Scientist: A phenylalanine on a target loop sits among side chains from both antibody chains. The target is a two-component protein kinase from Paenibacillus, possibly just one domain, and the binder is an Fv.

Target: MIKSMSMNNTSTVKSNEYGLSARELEVLHKLASGLRNQDIAEALFLSEGTVKNYISSTYSKLQVKGRREAARIARDSGILDHK

Starting design: VH: QVQLVQSGAEVKKPGSSVKVSCKASGGDFEFDVISWVRQAPGQGLEYLGWINIEDGYTKYNEKFKGRVTITADKSTSTAYMELSSLRSEDTAVYYCARFEPLELLYPTEEYYWGQGTMVTVSS VL: DVVMTQSPLSLPVTLGQPASISCRSSQSLLNAAGDTLLYWFQQRPGQSPRRLIYKASNRFSGVPDRFSGSGSGTDFTLKISRVEAEDVGVYYCMQMLGMRFTFGQGTKLEIK

This is the structural model for those sequences.
């Protein structure tokens, strides 16, 4: 059994319209919450280098260049909907 | 469901090393944070360190700096804790445990402790 | 290092009566995300520890509602509203600030 919500819920098909992995969704959520990279790394028990890699991959998939646009998409699009 | 099964009891001499294994089954090991905790006879819990399986990142209790090494093998879903330069005060039950970061968007709520491994250090 | 101090260390309780365990940290356990990084665990005799409470006040799935956690900052409490025979064991608080884990000394709960 896979731990990702995308494997257990039909609504996650819509939340994956950008092809974000479960970990990329976690990172995007924390970006949208205003956390800096170090804080994200601490929250996820990851190295900052790994977090930076996820952030870069997330920007690529969202076709954005920076944190502000990525956070705006997260807040506006519902891709982090966890009702 | 997900179980953490540890290697068997060990008897060691002072100055030697021990490596305890912790095999996960029934779940997705790749994204786990595996922690190591010990308990000396009649004593409380003492934290050794953790590894995030995803990227291999580790953090150790400074008390054990230089003596503890925590590793993992994704292909066998097994984490390891090695403690070197053993002393009699290292006699304890060593536990592995799966923890989940507290701030996850979609928590699995799968928190487990292994059965423990008794390590006895004696001459 | 964050120091975690529990009281009492020994807690004899009459069956059916409430129990209360205190845990104090040497510094605030609030992280940058606004979460309080405090767990409670139960260790029954001869068993591995098991989870009870996360983020100071949230019960893990399967934990009876007679267990409740409260507190913020540096002062935390675990309460059992009506102690049952199965509640015998040692209770630990644990902090996770800075990705460093520290346990309290433990509180041994016994039926008197």
């Amino acid at each position: 059994m896979i731990k990702s919500m995308s494997m257990n819920n039909t609504s996650t098909v819509k939340s994956n319209e950008y092809g974000l992995s479960a970990r990329e969704l976690e990172v995007l959520h924390k970006l949208a919450s205003g956390l800096r990279n170090q804080d994200i790394a601490e929250a996820l028990f990851l190295s900052e280098g790994t977090v930076k890699n996820y952030i870069s991959s997330t920007y690529s998939k969202l076709q954005v260049k920076g944190r502000r646009e990525a956070a705006r998409i997260a807040r506006d699009s519902g891709i982090l909907d966890h009702k | 469901q997900v179980q953490l099964v540890q290697s068997g009891a060990e008897v060691k001499k002072p100055g030697s090393s021990v490596k305890v294994s912790c095999k996960a089954s029934g779940g997705d090991f790749e994204f786990d944070v595996i922690s190591w905790v010990r308990q000396a006879p009649g004593q409380g819990l003492e934290y050794l360190g953790w590894i995030n399986i995803e990227d291999g990142y580790t953090k150790y209790n400074e008390k054990f700096k230089g003596r503890v090494t925590i590793t993992a093998d994704k292909s066998t879903s097994t984490a390891y804790m090695e403690l070197s330069s053993l002393r009699s005060e290292d006699t304890a039950v060593y536990y592995c445990a799966r923890f989940e970061p507290l701030e996850l968007l979609y928590p699995t709520e799968e928190y487990y402790w292994g059965q423990g491994t008794m390590v006895t250090v004696s001459s | 290092d964050v120091v975690m101090t529990q009281s009492p260390l020994s807690l004899p309780v009459t069956l059916g009566q409430p129990a209360s365990i205190s845990c104090r940290s040497s510094q605030s356990l609030l992280n940058a995300a606004g979460d309080t990084l405090l767990y409670w665990f139960q260790q029954r005799p001869g068993q591995s520890p098991r989870r009870l409470i996360y983020k100071a006040s949230n019960r893990f799935s399967g934990v009876p509602d007679r267990f409740s956690g409260s507190g913020s900052g540096t002062d935390f409490t675990l309460k059992i509203s009506r102690v049952e025979a199965e509640d015998v064991g040692v209770y630990y608080c644990m902090q996770m600030l800075g990705m460093r884990f520290t346990f309290g000394q433990g509180t041994k709960l016994e039926i008197k």

Colleague: That is F45. Binder residues carry HC or LC for heavy or light chain, numbered sequentially along each; unprefixed residues are the target's. All structures and outcomes here are computed, with nothing measured.

Scientist: HC D55 in CDR-H2 touches L46 and hydrogen-bonds to S47 and T50. HC Y106 in CDR-H3 contacts M5, E26 and H82. What would you anticipate from HC D55N with HC Y106P?

Colleague: A decline in predicted binding. The asparagine keeps only the T50 bond, the proline makes no lasting contact, and nearby backbone bonds to E26 and K30 disappear. Proline cannot donate a backbone hydrogen bond, which may matter, but either change could be responsible.

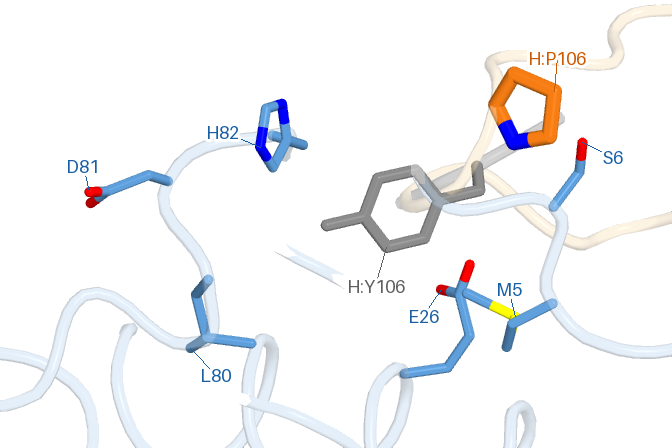
HC Y106P near M5, E26 and H82, with the old side chain gray, the new one orange and target residues blue. Throughout, dashed lines are the polar contacts of just the one model drawn; the description keeps to bonds found in a majority of the models.

Scientist: HC N52 in CDR-H2 hydrogen-bonds to the backbone of L44 and F45. Does binding go down after HC N52K?

Colleague: Yes, predicted binding falls sharply, and no reliable pose emerges. Lysine is probably too long to fit so near the target backbone.

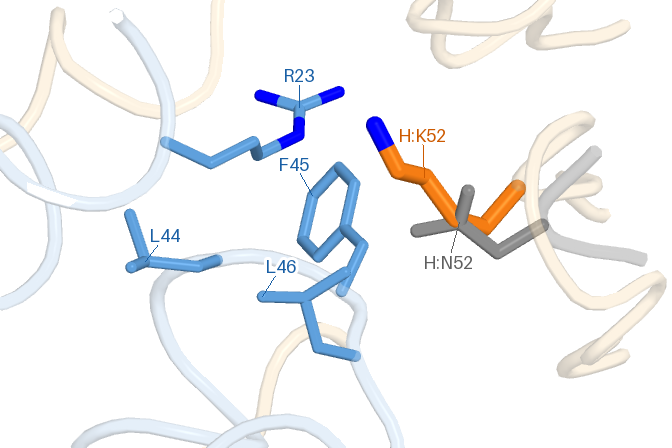
HC N52K beside L44, F45 and L46.

Scientist: HC F31 in CDR-H1 grazes R23. How does HC F31D affect recognition?

Colleague: Modelled recognition looks essentially the same. The aspartate finds no steady partner, so a negative charge merely near R23 seems to add nothing.

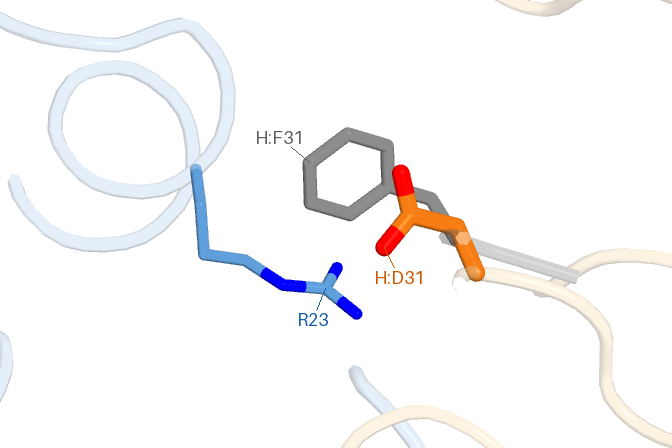
HC F31D near R23.

Scientist: HC P101 in CDR-H3 rests against L44. What happens to binding with HC P101V?

Colleague: It is predicted to go up, making this candidate the running best. Valine touches L44 and F45, and its backbone bonds to R23, plausibly because replacing proline frees the amide and relaxes the loop. The pose shifts: HC F99 reaches F45, HC L104 takes over from HC L105 in bonding to E26, and contacts with H29 and K30 are lost.

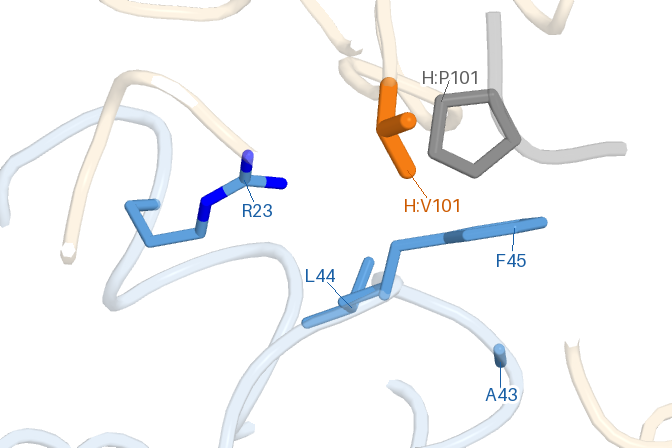
HC P101V among R23, L44 and F45.

Scientist: HC Y57 in CDR-H2 lies against L46 and S47, while LC M96 in CDR-L3 brushes F45. What would you expect from HC Y57V plus LC M96E?

Colleague: A large predicted decline, with no dependable pose. Valine may be too short, or glutamate may be unwelcome beside the nonpolar F45 ring; this candidate cannot separate the two.

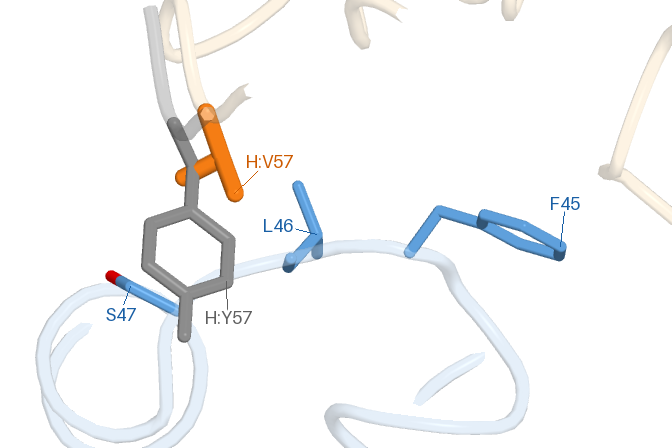
HC Y57V beside L46 and S47.

Scientist: LC M99 in CDR-L3 contacts E42 and F45. Does LC M99Q lower binding?

Colleague: No, predicted binding stays level. Glutamine keeps both contacts and bonds to the A41 backbone, perhaps only repaying the cost of shedding water.

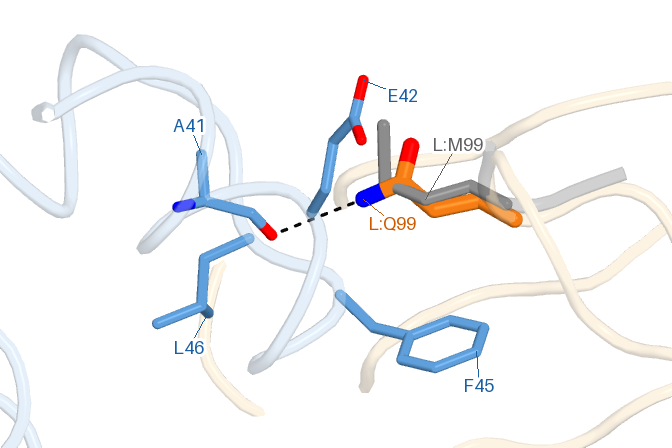
LC M99Q with A41, E42 and F45.

Scientist: Take those same LC M99 contacts and HC F31's slight touch on R23. How do LC M99H and HC F31E together affect recognition?

Colleague: Modelled recognition suffers. Histidine keeps both contacts and bonds to the E42 backbone, LC G98 gains a bond to E42, and the glutamate only skims R23. These contacts don't explain the decline, and neither change is isolated.

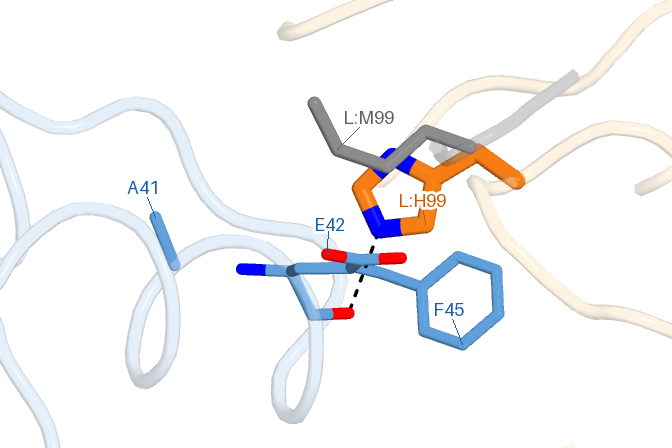
LC M99H beside E42 and F45.

Scientist: Back to HC Y57, against L46 and S47. What happens with HC Y57L?

Colleague: Binding is expected to stay put. Leucine retains both contacts, and HC L102 picks up A22. A sizeable nonpolar side chain seems sufficient here, without tyrosine's ring or hydroxyl.

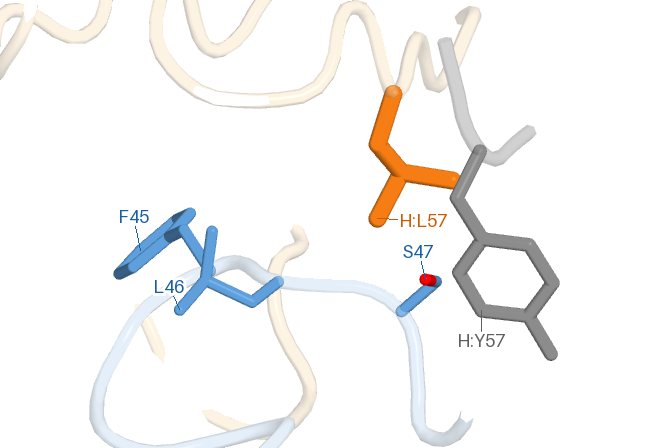
HC Y57L next to L46 and S47.

Scientist: In the running best, HC D55 touches L46 and bonds to T50 and to both backbone and side chain of S47. What would you anticipate from HC D55L?

Colleague: A steep decline in computed binding. Leucine only grazes L46, T50 and Y54, the pose moves, and HC N52 and HC E54 lose packing. This spot apparently needs a hydrogen-bond acceptor, which leucine lacks.

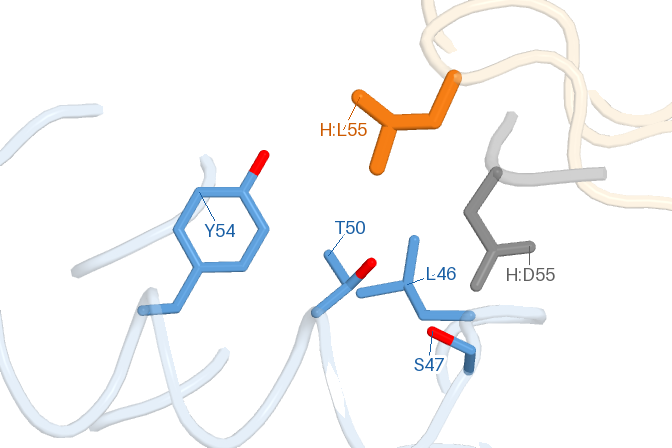
HC D55L among L46, S47, T50 and Y54.

Scientist: LC A32 in CDR-L1 sits against D39. Does binding drop with LC A32S?

Colleague: No, it holds level in the prediction. Serine adds a hydrogen bond to D39, but water probably serves that carboxylate about as well.

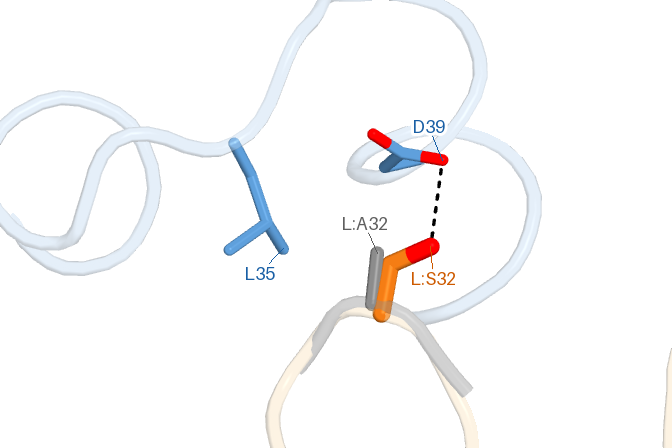
LC A32S near L35 and D39.

Scientist: HC V33 in CDR-H1 touches F45. What does HC V33I do to recognition?

Colleague: Predicted recognition is essentially unchanged. Isoleucine also meets F45, and its extra carbon appears tolerated without reaching anything new.

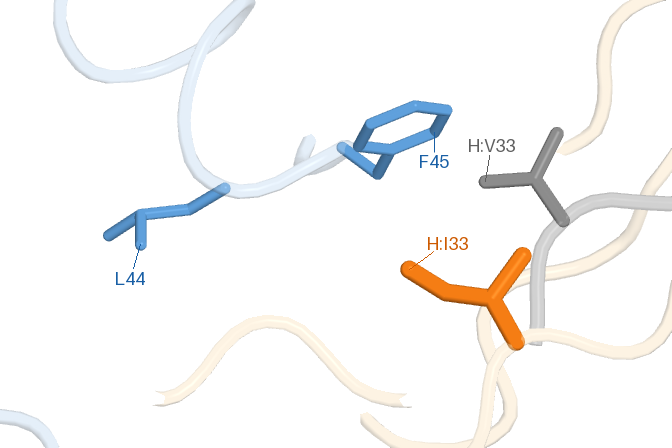
HC V33I beside L44 and F45.

Scientist: HC E54 in CDR-H2 forms a salt bridge with R23, contacts L46 and hydrogen-bonds to the target's Y54. What happens with HC E54L?

Colleague: Binding is predicted to go down. Leucine lies against R23 and Y54 but makes neither polar interaction, and HC D55 loses hold of L46 and the S47 backbone. The glutamate likely both pairs with the target and steadies its neighbour.

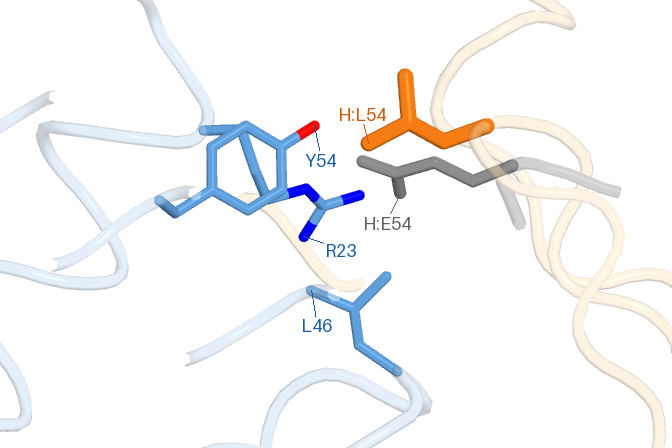
HC E54L among R23, L46 and Y54.

Scientist: Returning to LC A32, beside D39, what would you expect from LC A32R?

Colleague: Essentially no change in predicted binding. Arginine forms a salt bridge with D39 but also approaches R36, so attraction and repulsion may cancel.

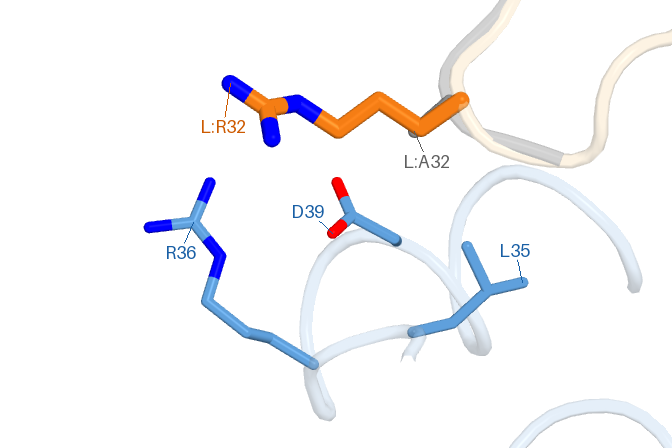
LC A32R near R36 and D39, with the old binder laid onto the new pose.

Scientist: LC G98 in CDR-L3 only just reaches E42. Does LC G98N weaken binding?

Colleague: No, computed binding stays level. Asparagine's contact with E42 is equally faint, so the added side chain seems to have little to do.

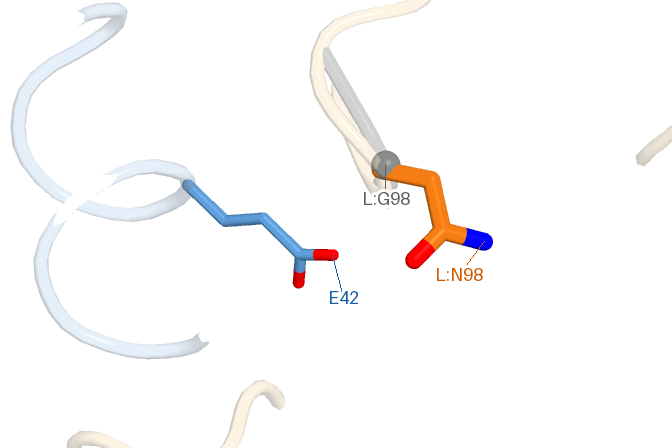
LC G98N near E42, with the old binder overlaid on the new pose.

Scientist: HC N52 now packs against F45 as well as bonding to the L44 and F45 backbone. How does HC N52L affect recognition?

Colleague: Modelled recognition suffers badly, leaving no trustworthy pose. As with lysine, I suspect crowding, here from a bulkier group that cannot bond to the backbone either.

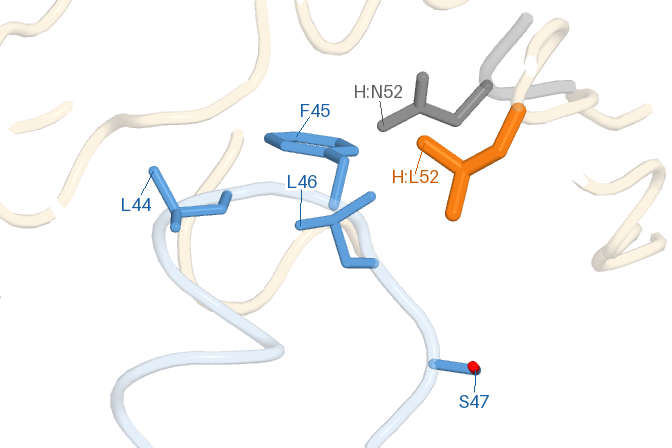
HC N52L beside L44, F45 and L46, with the variant laid onto the earlier design's pose.

Scientist: HC E109 in CDR-H3 has no stable target contact. What happens with HC E109P?

Colleague: Predicted binding goes up, and this candidate becomes the running best. Proline also stays clear of the target, though LC M96 settles against F45. The contacts explain little; proline may stiffen the loop in a useful shape.

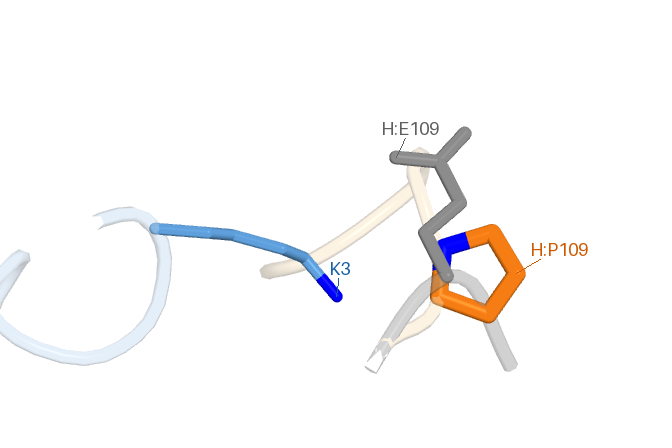
HC E109P and the target's K3, with the old binder superposed on the new pose.

Scientist: HC N52 still holds the L44 and F45 backbone, while HC V101 touches both residues and bonds through its backbone to R23. What would you anticipate from HC N52G with HC V101T?

Colleague: A predicted improvement, so both enter the running best. Threonine keeps valine's contacts and adds a side-chain hydrogen bond to R23. Glycine makes no steady contact, suggesting that asparagine's bonds are dispensable here and that lysine and leucine suffer from bulk. Neither change can take the credit alone.

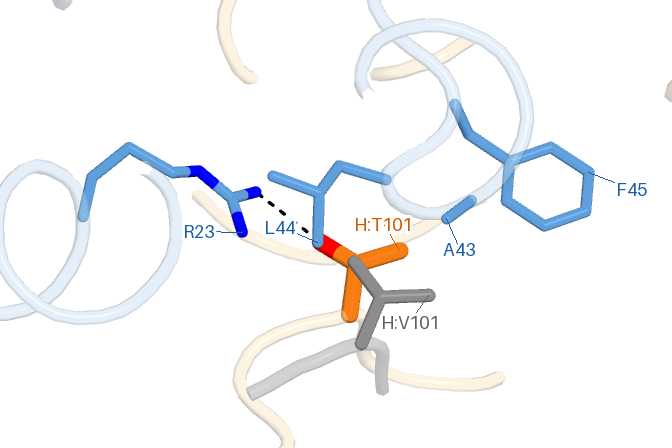
HC V101T among R23, L44 and F45.

Scientist: HC L105 in CDR-H3 now just brushes N9 and E26. Does binding fall with HC L105Y?

Colleague: No, it is predicted to stay level. Tyrosine merely skims I2 and E26, probably too peripheral to matter, so leucine stays.

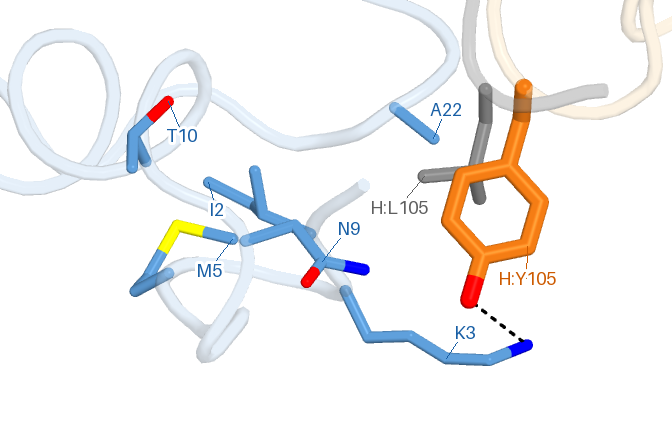
HC L105Y near I2 and N9.

Scientist: Which candidate is best overall?

Colleague: The one carrying HC N52G, HC P101T and HC E109P relative to the start. Its predicted binding is far better, with a confidently modelled interface.

Final design: VH: QVQLVQSGAEVKKPGSSVKVSCKASGGDFEFDVISWVRQAPGQGLEYLGWIGIEDGYTKYNEKFKGRVTITADKSTSTAYMELSSLRSEDTAVYYCARFETLELLYPTPEYYWGQGTMVTVSS VL: DVVMTQSPLSLPVTLGQPASISCRSSQSLLNAAGDTLLYWFQQRPGQSPRRLIYKASNRFSGVPDRFSGSGSGTDFTLKISRVEAEDVGVYYCMQMLGMRFTFGQGTKLEIK

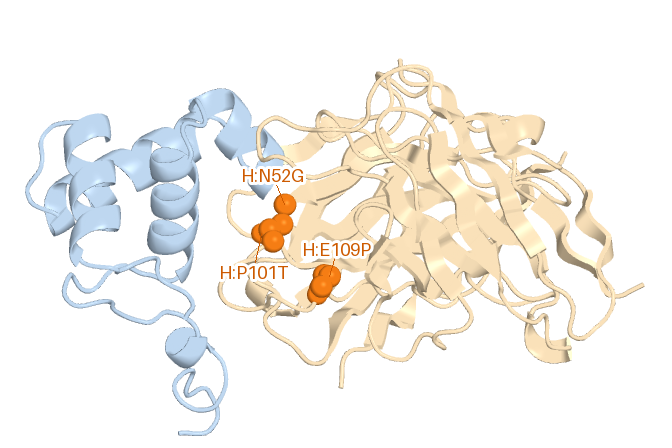
The final complex, with the target pale blue, the binder pale orange and side chains that differ from the start as orange spheres.

Scientist: So what does this target want from a binder?

Colleague: The predictions favor a nonpolar cradle for F45, supplied by HC V33, HC W50, HC F99, LC M99 and LC F101. Beside it they favor two carboxylates, HC E54 for R23 and Y54, and HC D55 for S47 and T50, with tyrosine or leucine at HC 57 covering L46.

In CDR-H3, they favor valine or threonine at HC 101, reaching R23, L44 and F45, and proline at HC 109. The best candidate pairs that threonine with glycine at HC 52, while HC L102, HC E103 and HC L104 line the helix bearing E26 and K30.

They argue against bulk at HC 52 and against replacing either CDR-H2 carboxylate with a nonpolar group. Extra light-chain polar contacts around D39 and E42 bring no predicted gain.